# Edits to a minibinder against a Paenibacillus DUF4937 protein

The surface that the binder covers is formed by β-strands and their neighbouring loops, and it mixes hydrophobic, polar and charged side chains. It belongs to the target, a DUF4937 domain-containing protein from Paenibacillus, of which the sequence here may be one domain.

Target: MFVKWIECSVLKSKLHHFSSAQEKWSSLSNVQGCAGQLGGWEHRKEMSIAHIFGFWTDELSYQQFMNGYHDDIYERTGQSGTFEGINIVSGHMSDDALSSIISKSDRLRYISENSDLASFVKLQLLVQDCVQFESKIMLKAGQMKGVHLDIELEPSWTAKNKAV

Starting binder, a helical minibinder of 85 residues: MSTEELEKEILEYIEKLKEKFKGNEKAMEILDRLEKLAKKIADDKEKLERFYRIVKFLDENLDDELMDKFADELMENVEELEKEM

Predicted structure:
């Protein structure tokens, strides 16, 4: 499975605008090869970080989406101008029962670990304080800004593929 | 831990990994290059300590599926490591 996640820096005054735009990504539920998407806020003193995790059958499916439909969806959401900075990370994980818990998950945790050969992220999805999914994502490109994360998921940002 | 003890443990991990990934040609190439590099740095404790973390990472985190998915990226990172060492 291919994983893409995004860290957007958002001014406190723009949180509502960012969230409203992010909610419009629900159309990913109709994109072939998208297993789902979820995310939430990490609140900091002066800004908040939006964390968005996209899960794809494989990297080719993601690249086809980026080359085809992404810009049309992005334009329709009005997401341009809602964030001040963006960091993009990608990696691979073993195929797993992710689709069964993506819509039920209310919390996300990760811890990043680095070696000279590779970096990885241990990702957990929780339902009511119980870990229901755990996987290792081997990083392919980019670097997470934080060593760890523990956030509530925004239910309105969740997308799941309807064809499954 | 002495440099001799570190070197011995690193080479034992590499042999264990060679048995674990037996029949995987890309994995064997990666492991052969790592073995050569470990022998090259045998007198450098700081480099041996880094290398111990590398082989431990491989043993703890990679199975056949992830090895096949990451073989090309791992090889590129081994090439960069060889330039540093």
């Amino acid at each position: 499975m291919f994983v893409k996640w995004i860290e957007c820096s958002v001014l406190k005054s723009k949180l509502h605008h960012f969230s409203s735009a992010q909610e419009k990504w629900s159309s990913l539920s109709n994109v072939q090869g998208c297993a789902g998407q979820l995310g939430g806020w990490e609140h900091r003193k002066e800004m908040s970080i939006a964390h968005i995790f996209g899960f794809w059958t494989d990297e080719l499916s993601y690249q086809q989406f980026m080359n085809g439909y992404h810009d049309d969806i992005y334009e329709r959401t009005g997401q341009s101008g809602t964030f001040e900075g963006i960091n993009i990370v990608s990696g691979h994980m073993s195929d797993d029962a992710l689709s069964s818990i993506i819509s039920k998950s209310d919390r996300l945790r990760y811890i990043s670990e680095n070696s000279d050969l590779a970096s990885f992220v241990k990702l957990q999805l929780l339902v009511q304080d119980c870990v229901q999914f755990e996987s290792k994502i081997m990083l392919k490109a980019g670097q997470m800004k934080g060593v760890h994360l523990d956030i509530e998921l925004e239910p309105s940002w969740t997308a799941k593929n309807k064809a499954v | 831990m002495s440099t001799e003890e570190l070197e011995k443990e690193i080479l034992e991990y590499i042999e264990k990994l060679k048995e674990k990934f037996k029949g995987n040609e890309k994995a064997m190439e990666i492991l052969d290059r790592l073995e050569k590099l470990a022998k090259k740095i045998a007198d450098d404790k700081e480099k041996l300590e880094r290398f111990y973390r590398i082989v431990k990472f491989l043993d703890e985190n990679l199975d056949d599926e992830l090895m096949d998915k990451f073989a090309d990226e791992l090889m590129e990172n081994v090439e960069e490591l060889e330039k540093e060492m």

All structures and binding outcomes here are computed predictions, and none has been measured in an assay. Each design is made from, and compared with, the best one up to that point, called the template.

## Binder helices 3 and 4

The first design combines R50N and L58W in helix 3, and predicted binding worsens. Neither it nor the starting binder is placed reliably on the target, so contacts cannot explain the loss, and the two edits cannot be separated.

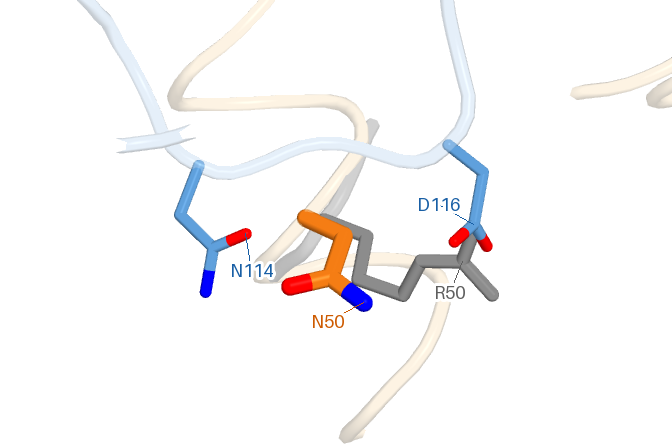
R50N near target Asn114 and Asp116, with the old binder overlaid on the new pose, the old side chain in gray, the new in orange and target residues in blue. The close-ups each come from a single predicted structure, whose polar contacts are dashed; only those that persist from model to model count as bonds in the text.

I54P, also in helix 3, is predicted to be affinity-neutral. Proline usually strains a helix, yet here it rests against target Ser115 and Leu117, whereas Ile54 has no dependable placement. The template stays unchanged.

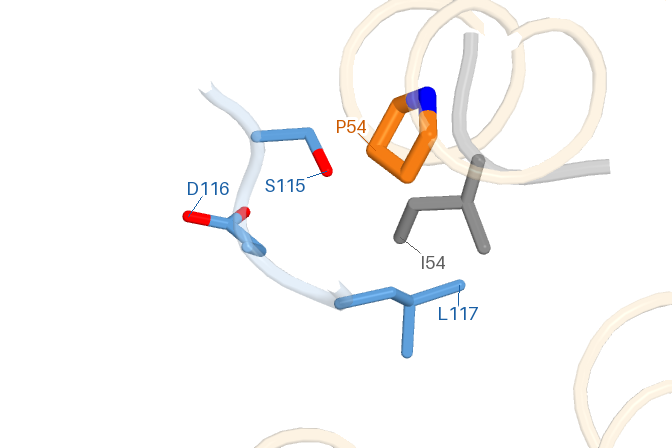
I54P with target Ser115, Asp116 and Leu117.

Carrying L81M in helix 4, the binder is impaired in predicted binding. Methionine is hydrophobic like leucine but more flexible; with both poses uncertain, no contact accounts for the difference.

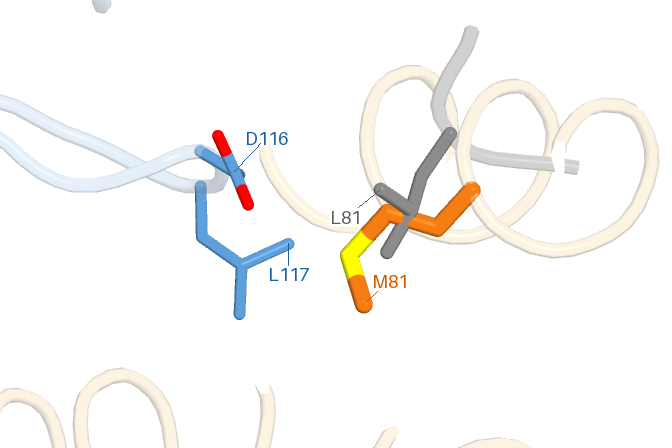
L81M with target Asp116 and Leu117.

The R50Y variant, in helix 3, is modelled as a worse binder than the template. An aromatic ring replaces a positive charge, but the pose remains too uncertain to show why this matters.

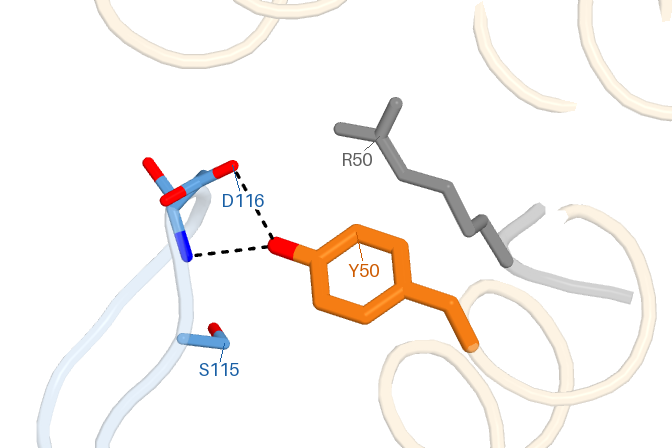
R50Y with target Ser115 and Asp116.

With R50W and F57G together, predicted binding worsens. Helix 3 gains a ring at one position and loses one at another, where glycine may also loosen the helix. No reliable pose helps to apportion the effect.

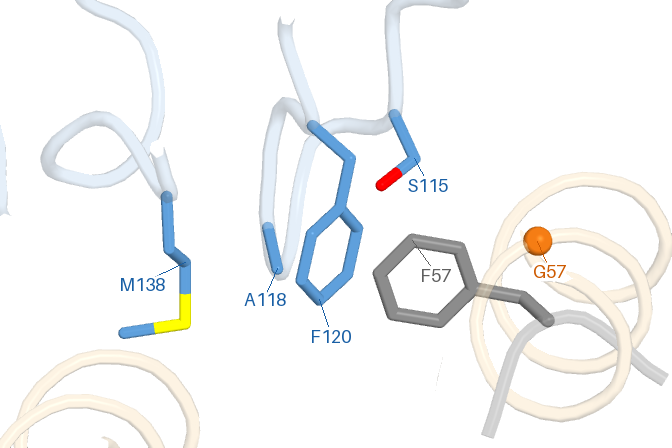
F57G with target Ser115, Ala118, Phe120 and Met138.

L81H, in helix 4, is computed to reduce affinity. Histidine is more polar than leucine, but again there are no trustworthy contacts to compare. The starting binder remains the template.

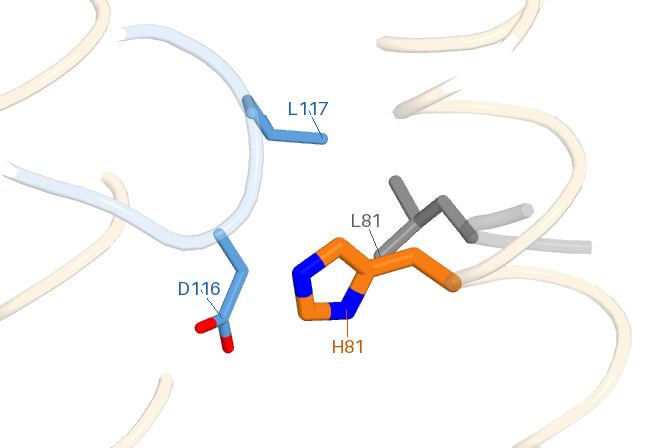
L81H with target Asp116 and Leu117.

## The loop into helix 4 and its neighbours

Carrying L66N, in the loop between helices 3 and 4, the binder is improved in predicted binding. The complex now has a defined pose, although Asn66 only grazes target Ser94 and Lys136. So little contact hardly explains the gain; asparagine may instead suit the shape or exposure of the loop. This design becomes the template.

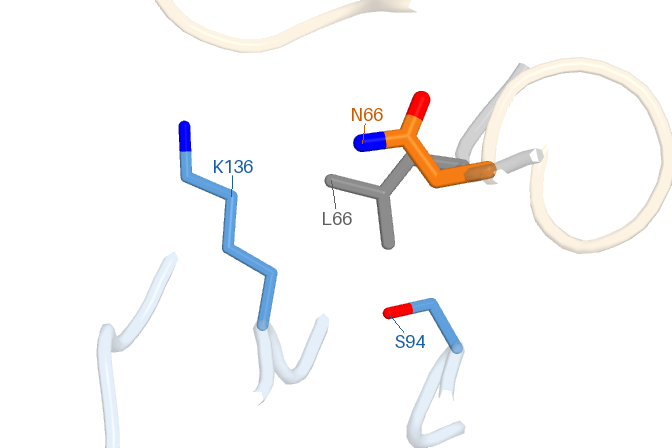
L66N near target Ser94 and Lys136, with the old binder overlaid on the new pose.

The K69E variant, in helix 4, is modelled as neither better nor worse than the template. Lys69 lies against target Ser94 and hydrogen-bonds to its backbone. Glu69 bonds instead to the backbone of target Met1 and touches His92, Met93 and Ser94. Binder Val78 gains contact with target Leu117 while binder Phe70 leaves Ser94. These exchanges appear to balance, and the edit is not kept.

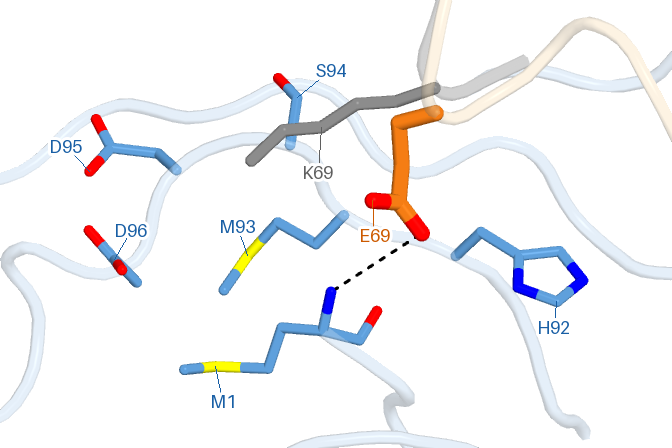
K69E with target Met1, His92, Met93, Ser94 and Asp96.

With E60A in helix 3 and F70V in helix 4, predicted binding worsens sharply. The pose becomes uncertain. In the template, Glu60 sits near the like-charged target Glu113 and makes a backbone hydrogen bond with Lys136, while Phe70 meets target His92, Ser94, Phe120, Lys136 and Met138. Valine's inability to fill that space is a plausible cause, though neither edit is tested alone.

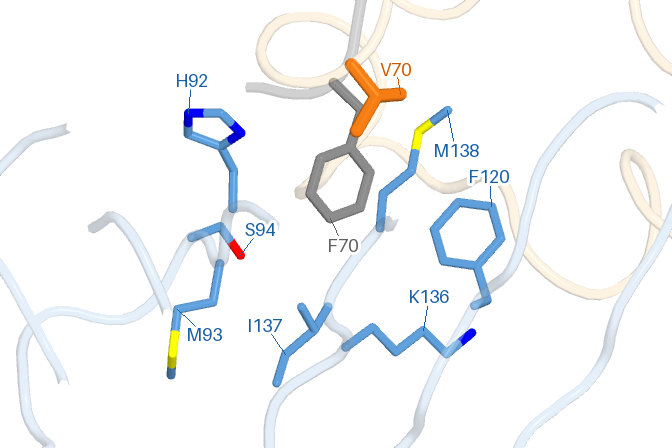
F70V with target His92, Ser94, Phe120, Lys136 and Met138.

## Around target Leu117

N77D, in helix 4, is predicted to reduce affinity greatly. Asn77 lies against target Leu117 and hydrogen-bonds to its backbone, whereas the variant has no reliable placement. Aspartate is similar in size but charged, and cannot donate a hydrogen bond as the amide can, which probably explains the loss.

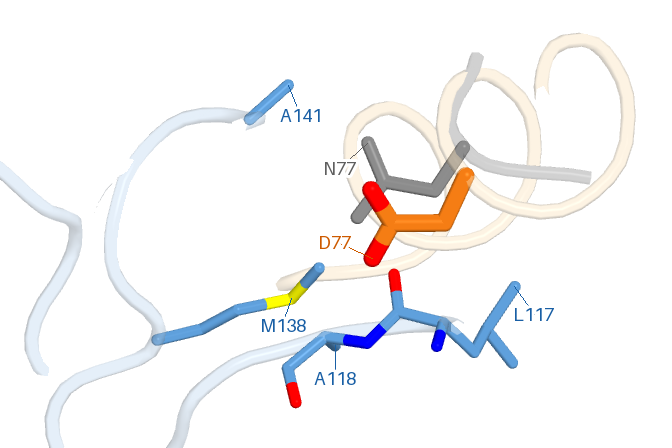
N77D near target Leu117, Ala118, Met138 and Ala141, with the variant overlaid on the earlier design's pose.

Carrying L81K, a turn further along helix 4, the binder is severely impaired in predicted binding. Leu81 only brushes target Asp116 and Leu117, yet lysine leaves the pose unresolved. Such light contact does not explain the effect. As methionine and histidine also fare worse, leucine's shape may matter to the binder's own packing.

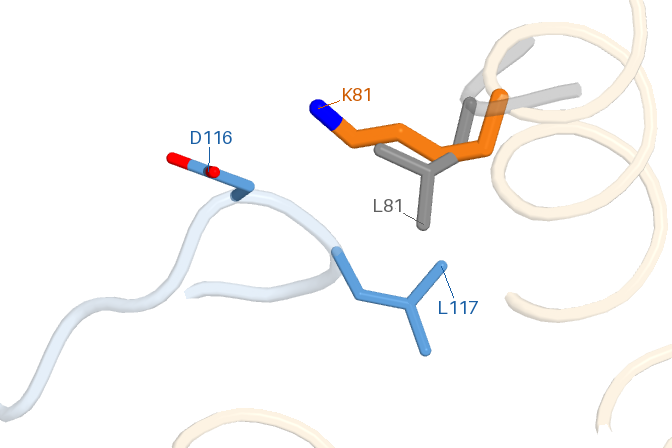
L81K with target Asp116 and Leu117.

The I54A variant, in helix 3, is modelled as a better binder than the template. Ile54 touches target Asp116 and Leu117, and Ala54 only Leu117. Binder Leu34, in helix 2, now reaches Leu117 too, and binder Arg50 meets Asp116. Binder Glu60 moves away from the like charge of target Glu113, while binder Asn61 loses its hydrogen bond to that residue. A small, helix-favouring side chain may let the target loop settle closer. This design becomes the template.

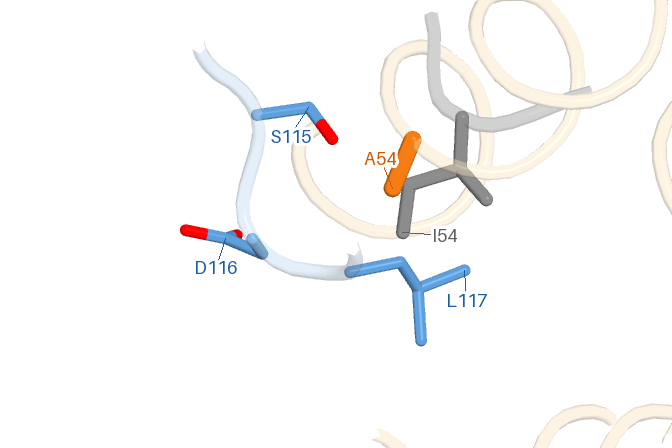
I54A with target Ser115, Asp116 and Leu117.

## Helix 4 along target Ser94 and Met138

With K69R and E73K together, predicted binding worsens sharply. In this template, Lys69 touches target Ser94 and forms a salt bridge with Asp96, while Glu73 lies against target Met138 and Lys140 and hydrogen-bonds to the Ala141 backbone. The variant cannot be placed with confidence. Arginine preserves the charge, so the reversal beside Lys140 is the likelier cause, though it is not isolated.

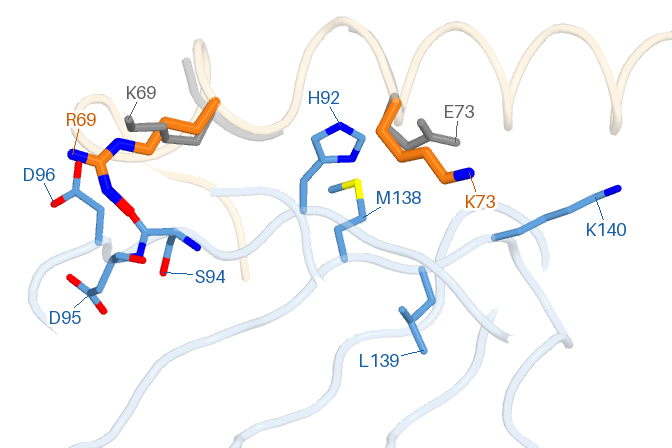
K69R and E73K with target Ser94, Asp96, Met138 and Lys140.

L74M is computed to reduce affinity greatly. Leu74 rests on target Met138, and the methionine variant has no dependable pose. Both residues are hydrophobic, which suggests that shape matters here as well.

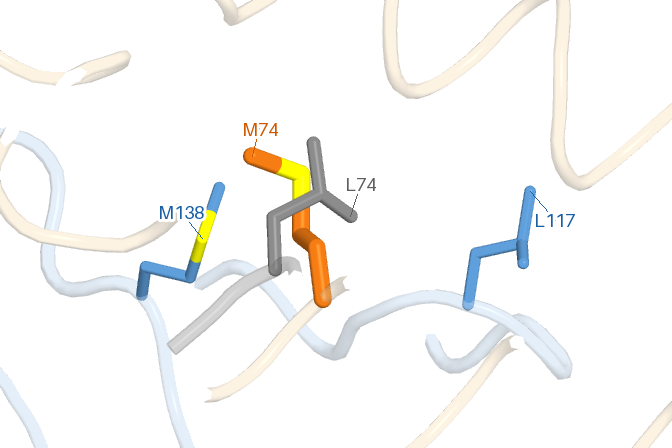
L74M with target Leu117 and Met138.

Carrying K69I and L74I, the binder is severely impaired in predicted binding. The pose is again uncertain. Ile69 cannot make the salt bridge to target Asp96, and Ile74 branches closer to the backbone than the leucine that meets target Met138. Either edit could be responsible.

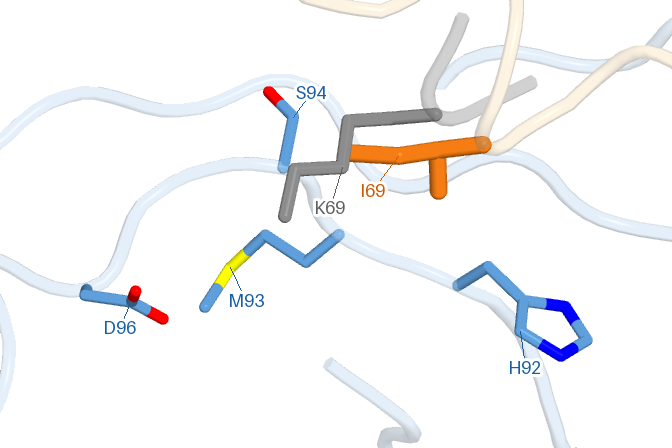
K69I with target His92, Met93, Ser94 and Asp96.

The K69Y variant is modelled as a worse binder than the template. Tyr69 touches target His92 but gives up lysine's contacts with Ser94 and Asp96, and binder Phe70 also leaves Ser94. The bulky ring may fit this edge poorly. The template retains only L66N and I54A.

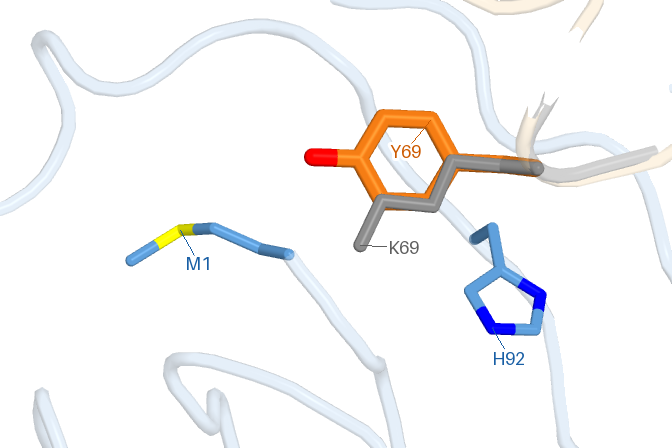
K69Y near target Met1 and His92, with the old binder overlaid on the new pose.

## Around target Glu113 and Phe120

With F57N in helix 3 and K69T in helix 4, predicted binding improves greatly. Phe57 spreads over target Glu113, Asn114, Ser115, Ala118 and Phe120. Asn57 keeps Ser115 and Phe120 and hydrogen-bonds to Glu113, while Thr69 keeps target Ser94 without the Asp96 salt bridge.

Elsewhere in the binder, Leu58 gains target Phe120 and Asn61 regains its bond to Glu113, although Glu60 again approaches that like charge. Arg50 loses its packing against target Asp116, and Phe70 its contact with Ser94. An amide may suit the acidic Glu113 better than a ring does, but the credit belongs to the pair of edits, and both enter the template.

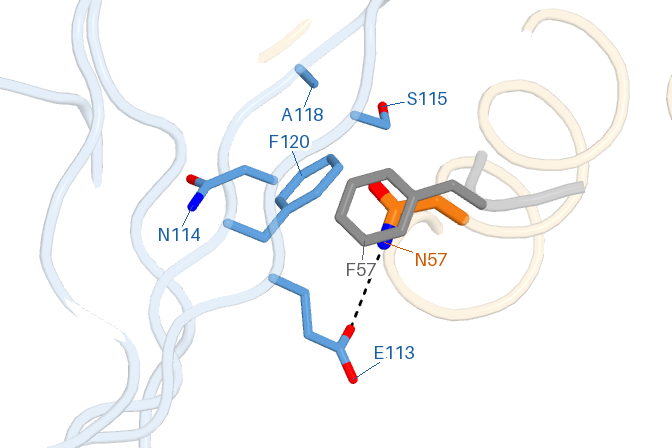
F57N with target Glu113, Asn114, Ser115, Ala118 and Phe120.

L58D in helix 3 and F70N in helix 4 are together predicted to reduce affinity greatly. Leu58 covers target Leu117 and Phe120, and Phe70 meets His92, Phe120, Lys136 and Met138. The variant has no reliable pose, probably because polar groups now face a largely hydrophobic patch. The share of each edit is unknown, and neither is kept.

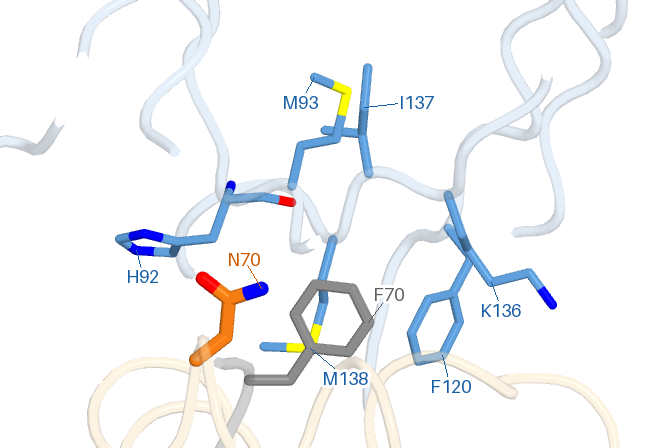
F70N near target His92, Phe120, Lys136 and Met138, with the variant overlaid on the earlier design's pose.

## The interface as a whole

The best design carries I54A, F57N, L66N and K69T. It is predicted to bind far better than the starting binder, with a confidently modelled interface.

Final binder: MSTEELEKEILEYIEKLKEKFKGNEKAMEILDRLEKLAKKIADDKEKLERFYRAVKNLDENLDDENMDTFADELMENVEELEKEM

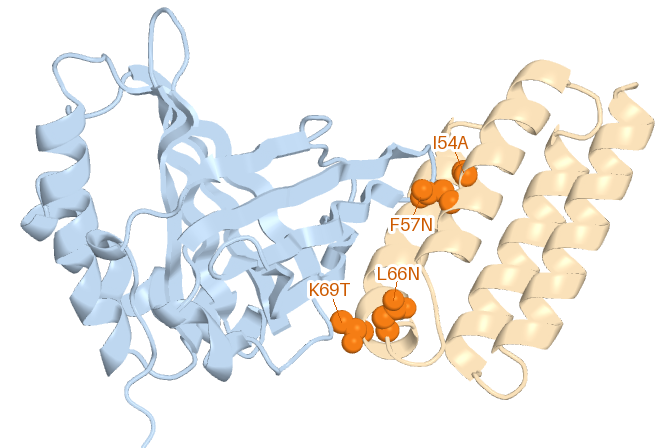
The final complex, with the target in pale blue, the binder in pale orange and side chains that differ from the start as orange spheres.

The predictions favor hydrophobic cover for target Leu117, Phe120 and Met138. Binder Leu34, Ala54, Leu58 and Leu81 surround Leu117; Leu58, Leu62 and Phe70 meet Phe120; and Phe70 and Leu74 meet Met138. A small residue is favored at binder position 54, and leucine at 74 and 81.

Around this patch, the predictions favor matched polar groups on the binder: Asn57 and Asn61 bonding to target Glu113, Asn77 to the Leu117 backbone, Glu73 beside Lys140, and Arg50 in a salt bridge with Asp116. Asparagine is preferred to leucine at loop position 66, and position 69 accommodates lysine, glutamate or, alongside Asn57, threonine.

The edits to avoid, by these predictions, are an acid at binder position 77, tyrosine at 50 or 69, methionine at 74, and methionine, histidine or lysine at 81. On the weaker evidence of paired edits, the predictions also disfavor a positive charge at 73, an acid at 58 and removal of the ring at 70.